User: The target is a Roadblock/LC7 domain protein from unclassified Methanomassiliicoccales: MQDVAKLNNVVVKLSKMDSVVNVYASSRAGVFALGAAPKMTDRAMISAITSMMLGAAEQIGREMGDELNHVTLHLNDSCMVILGVGNKHLIGMVLDRSADPDKVAKEAISIIAQA
The starting design is this minibinder: NQEARDIAQQVIGVGKKGSKELVKMYIRHVLQQVEPDIALLTLIEVSKHAEEPTALNALAEMLDELEEYARKKGVEDLFHAFRRLNRRARKRVG

A model of the two together, with the target as the first chain:
């Protein structure tokens, strides 16, 4: 109950950051929860695919004896940052081309920690 | 169970635009993310509510794999449950 309210507050704060176009949260099983999916995309498709990407990336971290910080997907005109929130959720962010995704991820992690 | 229904709706949604293989990948991911009882309930919900051949064919193929796994492990109740669900799903695809 309170976790959903915290998650919503995080999504709202992240959506106000410069160069952030869209922010959403979903479960790690791919169920869309909050926010705005990327424009002209299928919500179910995006939440399912990003959950799979996060899970696979986390497995790579485990194989390397490390811990995943975030996933960045670089597209021609934009990028996405995907990061885990606790053990049950993830946040997906679409950034414009001018963004520094590592800086955005660092700020997002800080905002999540303060929530 | 609402968690199972919510996930099933996502599986069905993926099947409306995605490939059969993508739906299979997603079902496999779900099996890794949730407790076994939620996973089974999810497959049941997909079987009940999917209308598109893509999702139904993906479900049937995943159930083939799960049925064989249960058979090899000797888990009789799961084998029969997966087999029954598989037959239902295949009837709906024709």
């Amino acid at each position: 109950m309170q976790d959903v309210a915290k998650l919503n507050n995080v999504v709202v704060k992240l959506s106000k950051m410069d160069s952030v176009v869209n922010v959403y949260a979903s479960s790690r099983a791919g169920v869309f929860a909050l926010g705005a999916a990327p424009k002209m995309t299928d919500r179910a498709m995006i939440s399912a695919i990003t959950s799979m990407m996060l899970g696979a990336a986390e497995q790579i971290g485990r194989e390397m004896g490390d811990e995943l910080n975030h996933v960045t997907l670089h597209l021609n005109d934009s990028c996405m940052v995907i990061l885990g929130v606790g053990n049950k959720h993830l946040i997906g962010m679409v950034l414009d081309r001018s963004a520094d995704p590592d800086k955005v991820a660092k700020e997002a992690i800080s905002i999540i920690a303060q929530a | 169970n609402q968690e199972a229904r919510d996930i099933a709706q996502q599986v069905i949604g993926v099947g409306k635009k995605g490939s059969k293989e993508l739906v299979k990948m997603y079902i496999r991911h779900v099996l890794q993310q949730v407790e076994p009882d939620i996973a089974l309930l999810t497959l049941i919900e997909v079987s009940k509510h999917a209308e598109e051949p893509t999702a139904l064919n993906a479900l049937a193929e995943m159930l083939d794999e799960l049925e064989e796994y249960a058979r090899k492990k000797g888990v009789e109740d799961l084998f029969h449950a997966f087999r029954r669900l598989n037959r239902r799903a295949r009837k709906r695809v024709g």
How does it sit?

Expert: Its first two helices lie across the target's R28–V31 loop and the helical surface from A44 to M52. On binder helix 1, D6, I7 and Q10 meet the loop, V14 touches target M45, and K17 reaches target D42. On helix 2, L22 touches target M45, while Y26, H29 and Q33 cover the loop and the area around target M52. Every structure, gain and loss here is a computational estimate, not a measurement.

User: Does K17E with H29K improve the binder's affinity?

Expert: No, predicted affinity drops sharply. K29 loses the histidine's hydrogen bonds to target S51 and the R28 backbone. E17 only grazes target D42, plausibly because both are acidic.

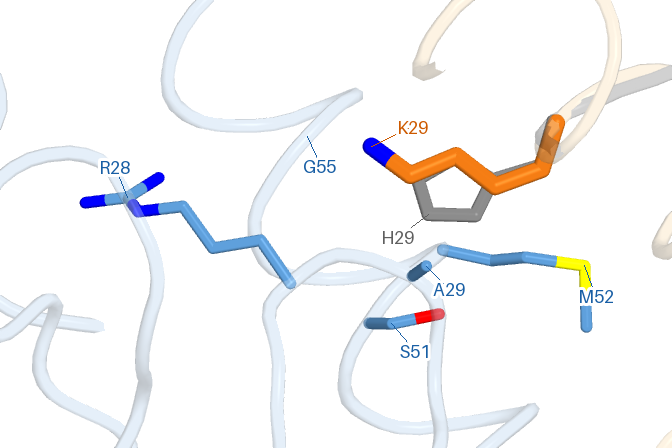
H29K near target R28, S51 and M52, with the old side chain gray, the new one orange and target residues blue. Only one of the repeated predictions is pictured each time, with dashes for its possible hydrogen bonds; only those that persist from model to model count as bonds in the text.

User: How do I7A, Y26R and V30H alter recognition of the target?

Expert: Predicted recognition worsens greatly. This candidate has no reliable pose, so its contacts are unknown. Removing I7 and Y26 may leave the target's A29–V31 stretch without nonpolar cover.

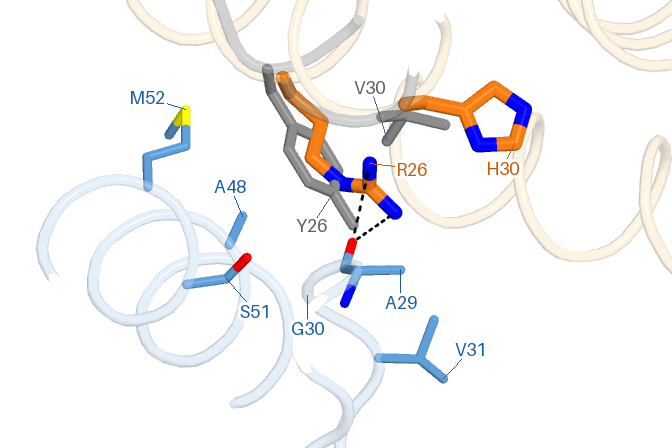
Y26R and V30H near target A29, G30 and M52.

User: Is G13A with D37E harmful or helpful to the complex?

Expert: Helpful in the predictions, and this candidate becomes the running best. Contacts don't explain it: binder position 13 still only brushes target A44, and position 37 makes no lasting contact. Alanine may steady helix 1 better than glycine.

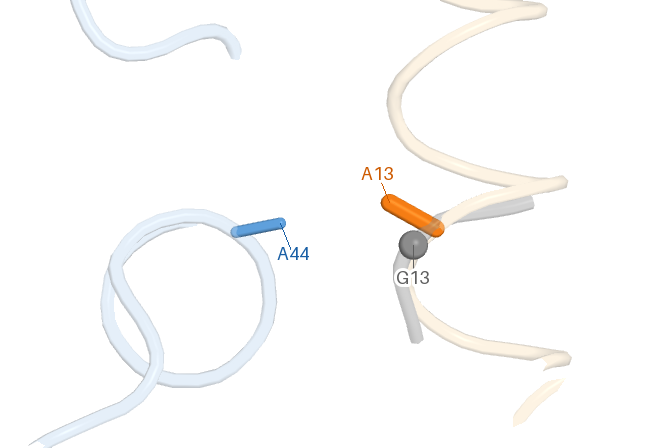
G13A beside target A44.

User: Do A13E, H29A and Q33E make that binder stickier?

Expert: No, it is predicted to be much less sticky. E13 now touches target A44, but alanine loses H29's hydrogen bonds. E33 leaves target A29 and sits near target E58, where like charges probably repel.

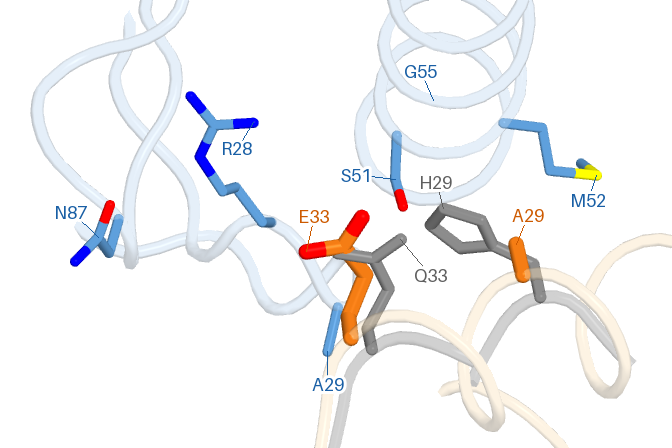
H29A and Q33E near target R28, A29 and S51.

User: Can you tell me whether A13G with L22Q improves affinity?

Expert: No, predicted affinity drops. Polar Q22 gives up leucine's contact with target M45, a greasy side chain. The earlier alanine is also undone, so either swap could be responsible.

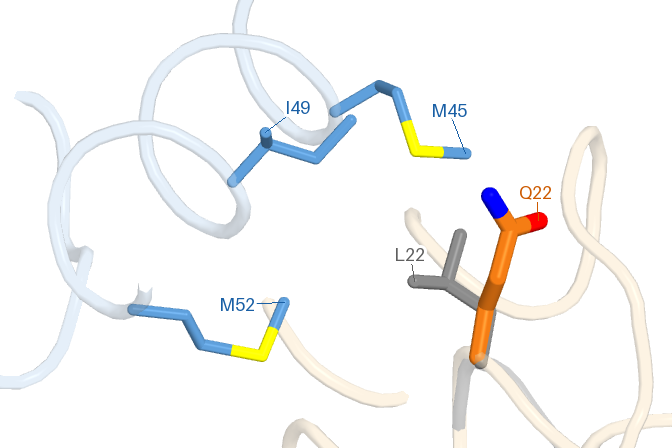
L22Q near target M45, I49 and M52.

User: How do M25F and Y26W alter recognition?

Expert: Modelled recognition becomes much worse. F25 settles against target M52, but W26 stops packing against target A29, though it keeps the backbone hydrogen bond. Binder Q10 also loses contacts, suggesting that the bigger rings shift the fit.

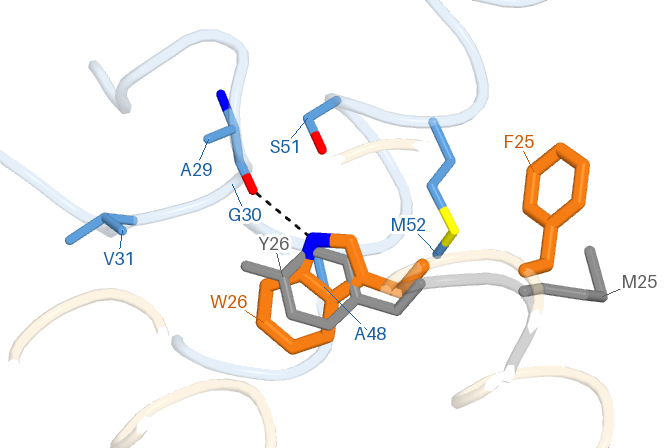
Y26W and M25F near target A29, A48 and M52.

User: Are Q10R, A13I and L22Q harmful or helpful?

Expert: Very harmful in the predictions, with no dependable pose. Q10 hydrogen-bonds to the backbone of target G30 and A44 in the running best, and arginine may be too long there, though the other swaps could matter as much.

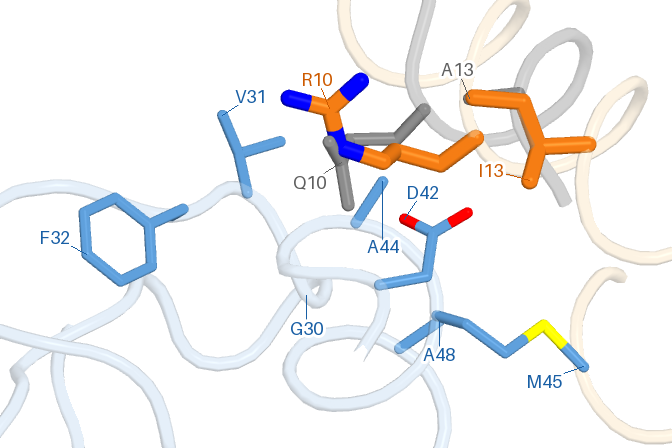
Q10R and A13I near target G30, V31 and A44.

User: Do D6M, V14M and K17F make the binder stickier?

Expert: No, far less sticky, by the predictions. M6 still touches target V31, and M14 adds target A48 to its M45 contact. But F17 loses the salt bridge that K17 makes with target D42 in the running best, and binder I7 slips off target V31.

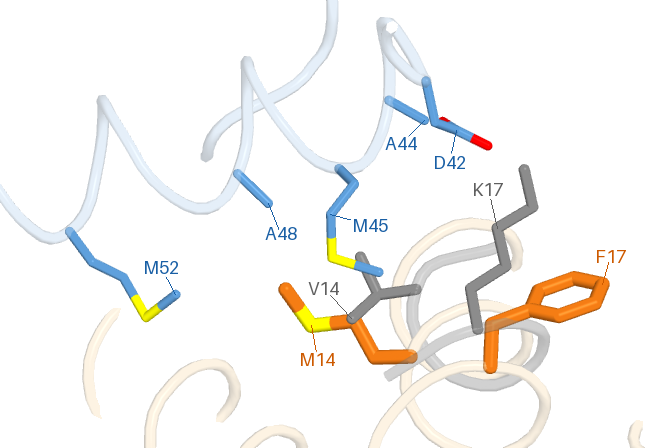
V14M and K17F near target D42, M45 and A48.

User: Does I7E with Q10R improve affinity?

Expert: No, predicted affinity falls steeply, and no trustworthy pose emerges. Both swaps put charge beside target V31, which probably prefers a nonpolar neighbor like I7.

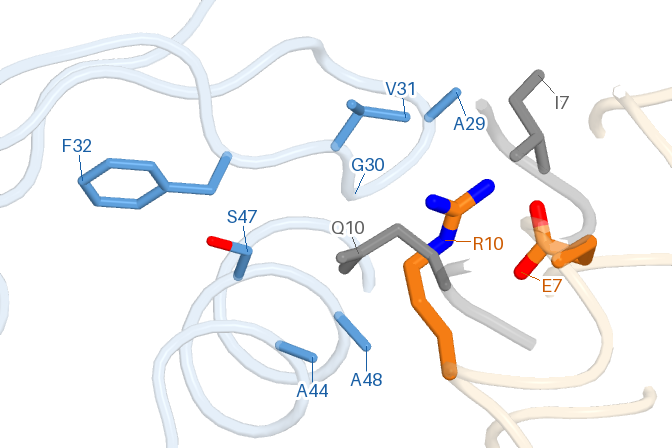
Q10R and I7E near target A29, G30 and V31.

User: How do Q10T, L22F and K91R alter recognition?

Expert: Predicted recognition improves, and all three swaps carry into the new running best. Where leucine touches only target M45, F22 spans M45, I49 and M52. Covering that hydrophobic patch is the likeliest reason, though no candidate isolates it. T10 gives up glutamine's hydrogen bonds and only skims the target, while R91 has no stable contact.

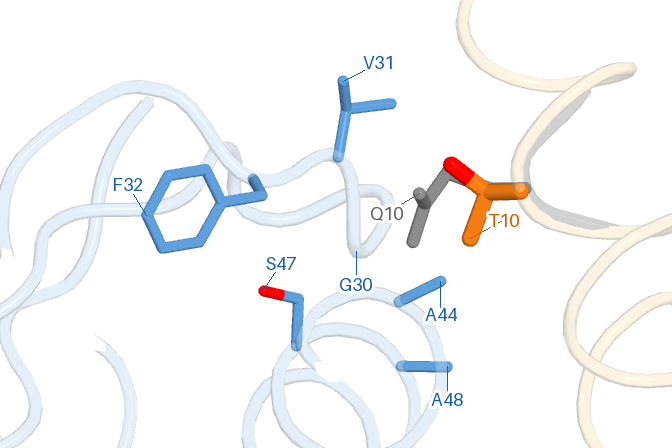
Q10T near target G30, V31 and A44.

User: Is V14I with Y26R harmful or helpful?

Expert: Strongly harmful in the predictions. I14 still touches target M45. R26 keeps the backbone hydrogen bond to target A29 but no longer packs against A29 or G30, so that bond alone seems insufficient. Binder K17 also leaves target D42.

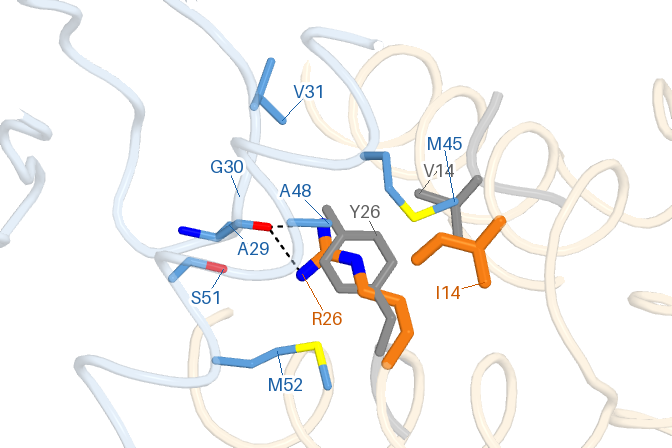
Y26R and V14I near target A29, G30 and M45.

User: Does Y26W with Q33A make the binder stickier?

Expert: No, it is expected to be far less sticky. Tryptophan again loses tyrosine's packing against target A29, and the short A33 no longer reaches target R28. Both loosen the modelled hold on the loop.

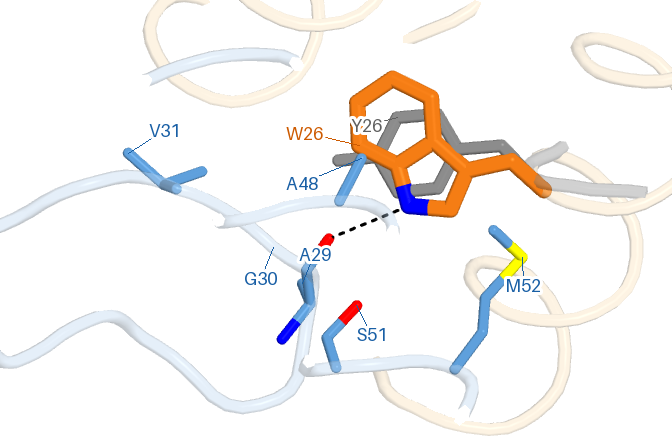
Y26W near target A29, G30 and A48.

User: Do K17M and H29F improve affinity?

Expert: No, computed affinity drops. M17 touches target D42 but cannot form a salt bridge. F29 still lies against target S51 and M52 and adds A29, but its ring cannot make histidine's hydrogen bonds. Binder Y26 and Q33 also lose loop contacts.

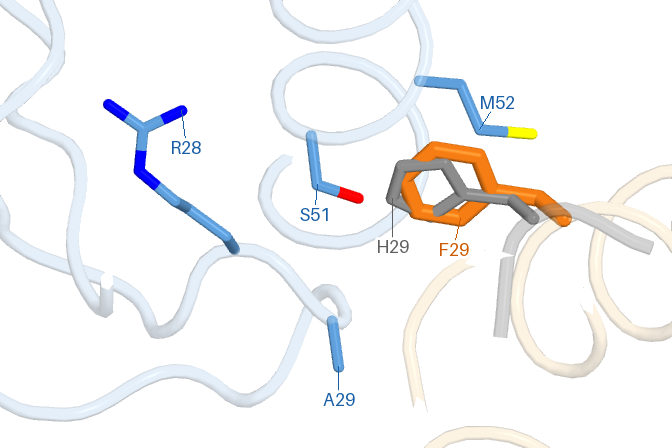
H29F near target R28, S51 and M52.

User: How do V14F, K17L and Q33W alter recognition?

Expert: Predicted recognition worsens considerably. F14 spreads over target M45, A48, I49 and M52, while binder F22 loses M45, so the rings may compete for space. L17 abandons the salt bridge to target D42, and W33 keeps glutamine's partners.

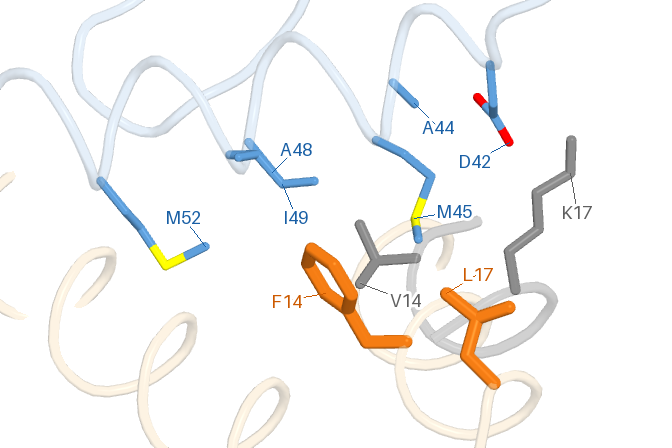
V14F and K17L near target D42, M45 and I49.

User: Are V14M, M25Q and H29Y harmful or helpful?

Expert: Very harmful, as modelled. M14 and Q25 keep much the same contacts. Y29 retains hydrogen bonds to the backbone of target R28 and S51 but loses the other bond to S51. Binder Q33 comes off the loop and Y26 off target G30, perhaps displaced by the larger ring.

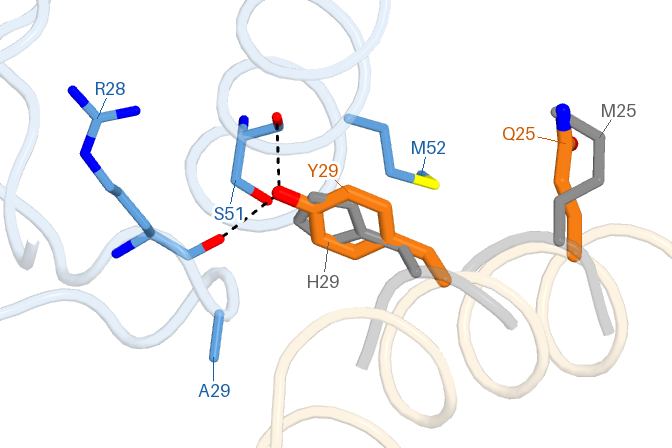
H29Y and M25Q near target R28, S51 and M52.

User: Does M25F with Y26V make the binder stickier?

Expert: No, much less sticky in the predictions. Valine touches only target M52, losing tyrosine's hydrogen bond and its reach to target A29, G30 and A48. F25 merely grazes target M52 and seems to offer little in return.

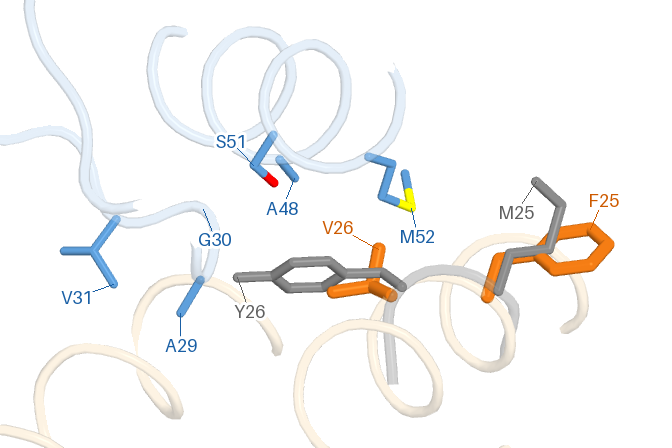
Y26V and M25F near target A29, A48 and M52.

User: Do K17R, G18P and Y26W improve affinity?

Expert: No, predicted affinity drops sharply, and there is no reliable pose to inspect. Proline could distort the binder's loop after helix 1, and tryptophan may again fit poorly. The effect of R17 cannot be separated from theirs.

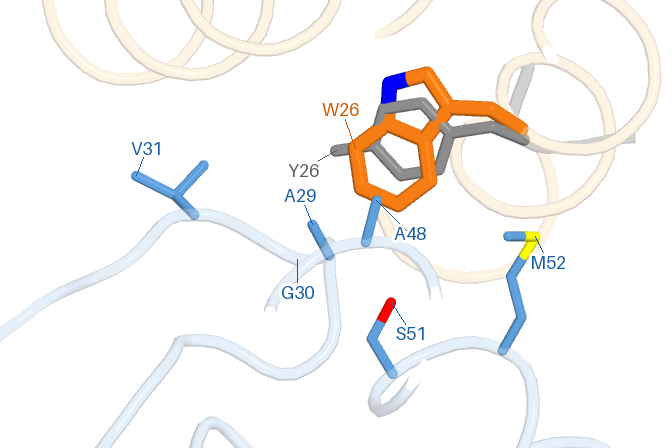
Y26W near target A29, G30 and M52.

User: Which design is best overall?

Expert: The one carrying Q10T, G13A, L22F, D37E and K91R. It has a confidently modelled interface and is predicted to bind far better than the start: NQEARDIAQTVIAVGKKGSKEFVKMYIRHVLQQVEPEIALLTLIEVSKHAEEPTALNALAEMLDELEEYARKKGVEDLFHAFRRLNRRARRRVG

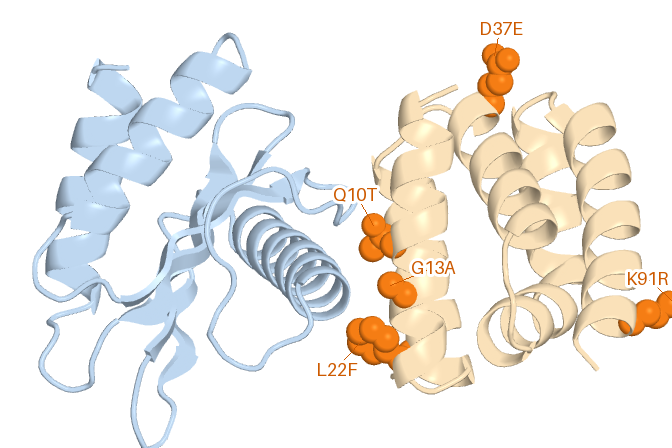
The final complex, with the target pale blue, the binder pale orange and side chains that differ from the start as orange spheres.

User: What does this target want from a binder?

Expert: The predictions favor nonpolar cover held in place by precise polar contacts. On the binder, that means phenylalanine at 22 over target M45, I49 and M52, with a compact V14 beside it, and hydrophobic I7 against target A29 and V31. Y26 should both pack against the target's loop and hydrogen-bond to it. H29 supplies hydrogen bonds to target R28 and S51, Q33 covers target R28 and A29, and a positive K17 pairs with target D42. Small side chains serve at 10 and 13.

The predictions disfavor charge at 7 or 10, acids facing target D42 or E58, glutamine at 22, bulkier residues at 14, and every replacement tried for Y26 or H29. Because the swaps come in groups, each of these preferences is an inference.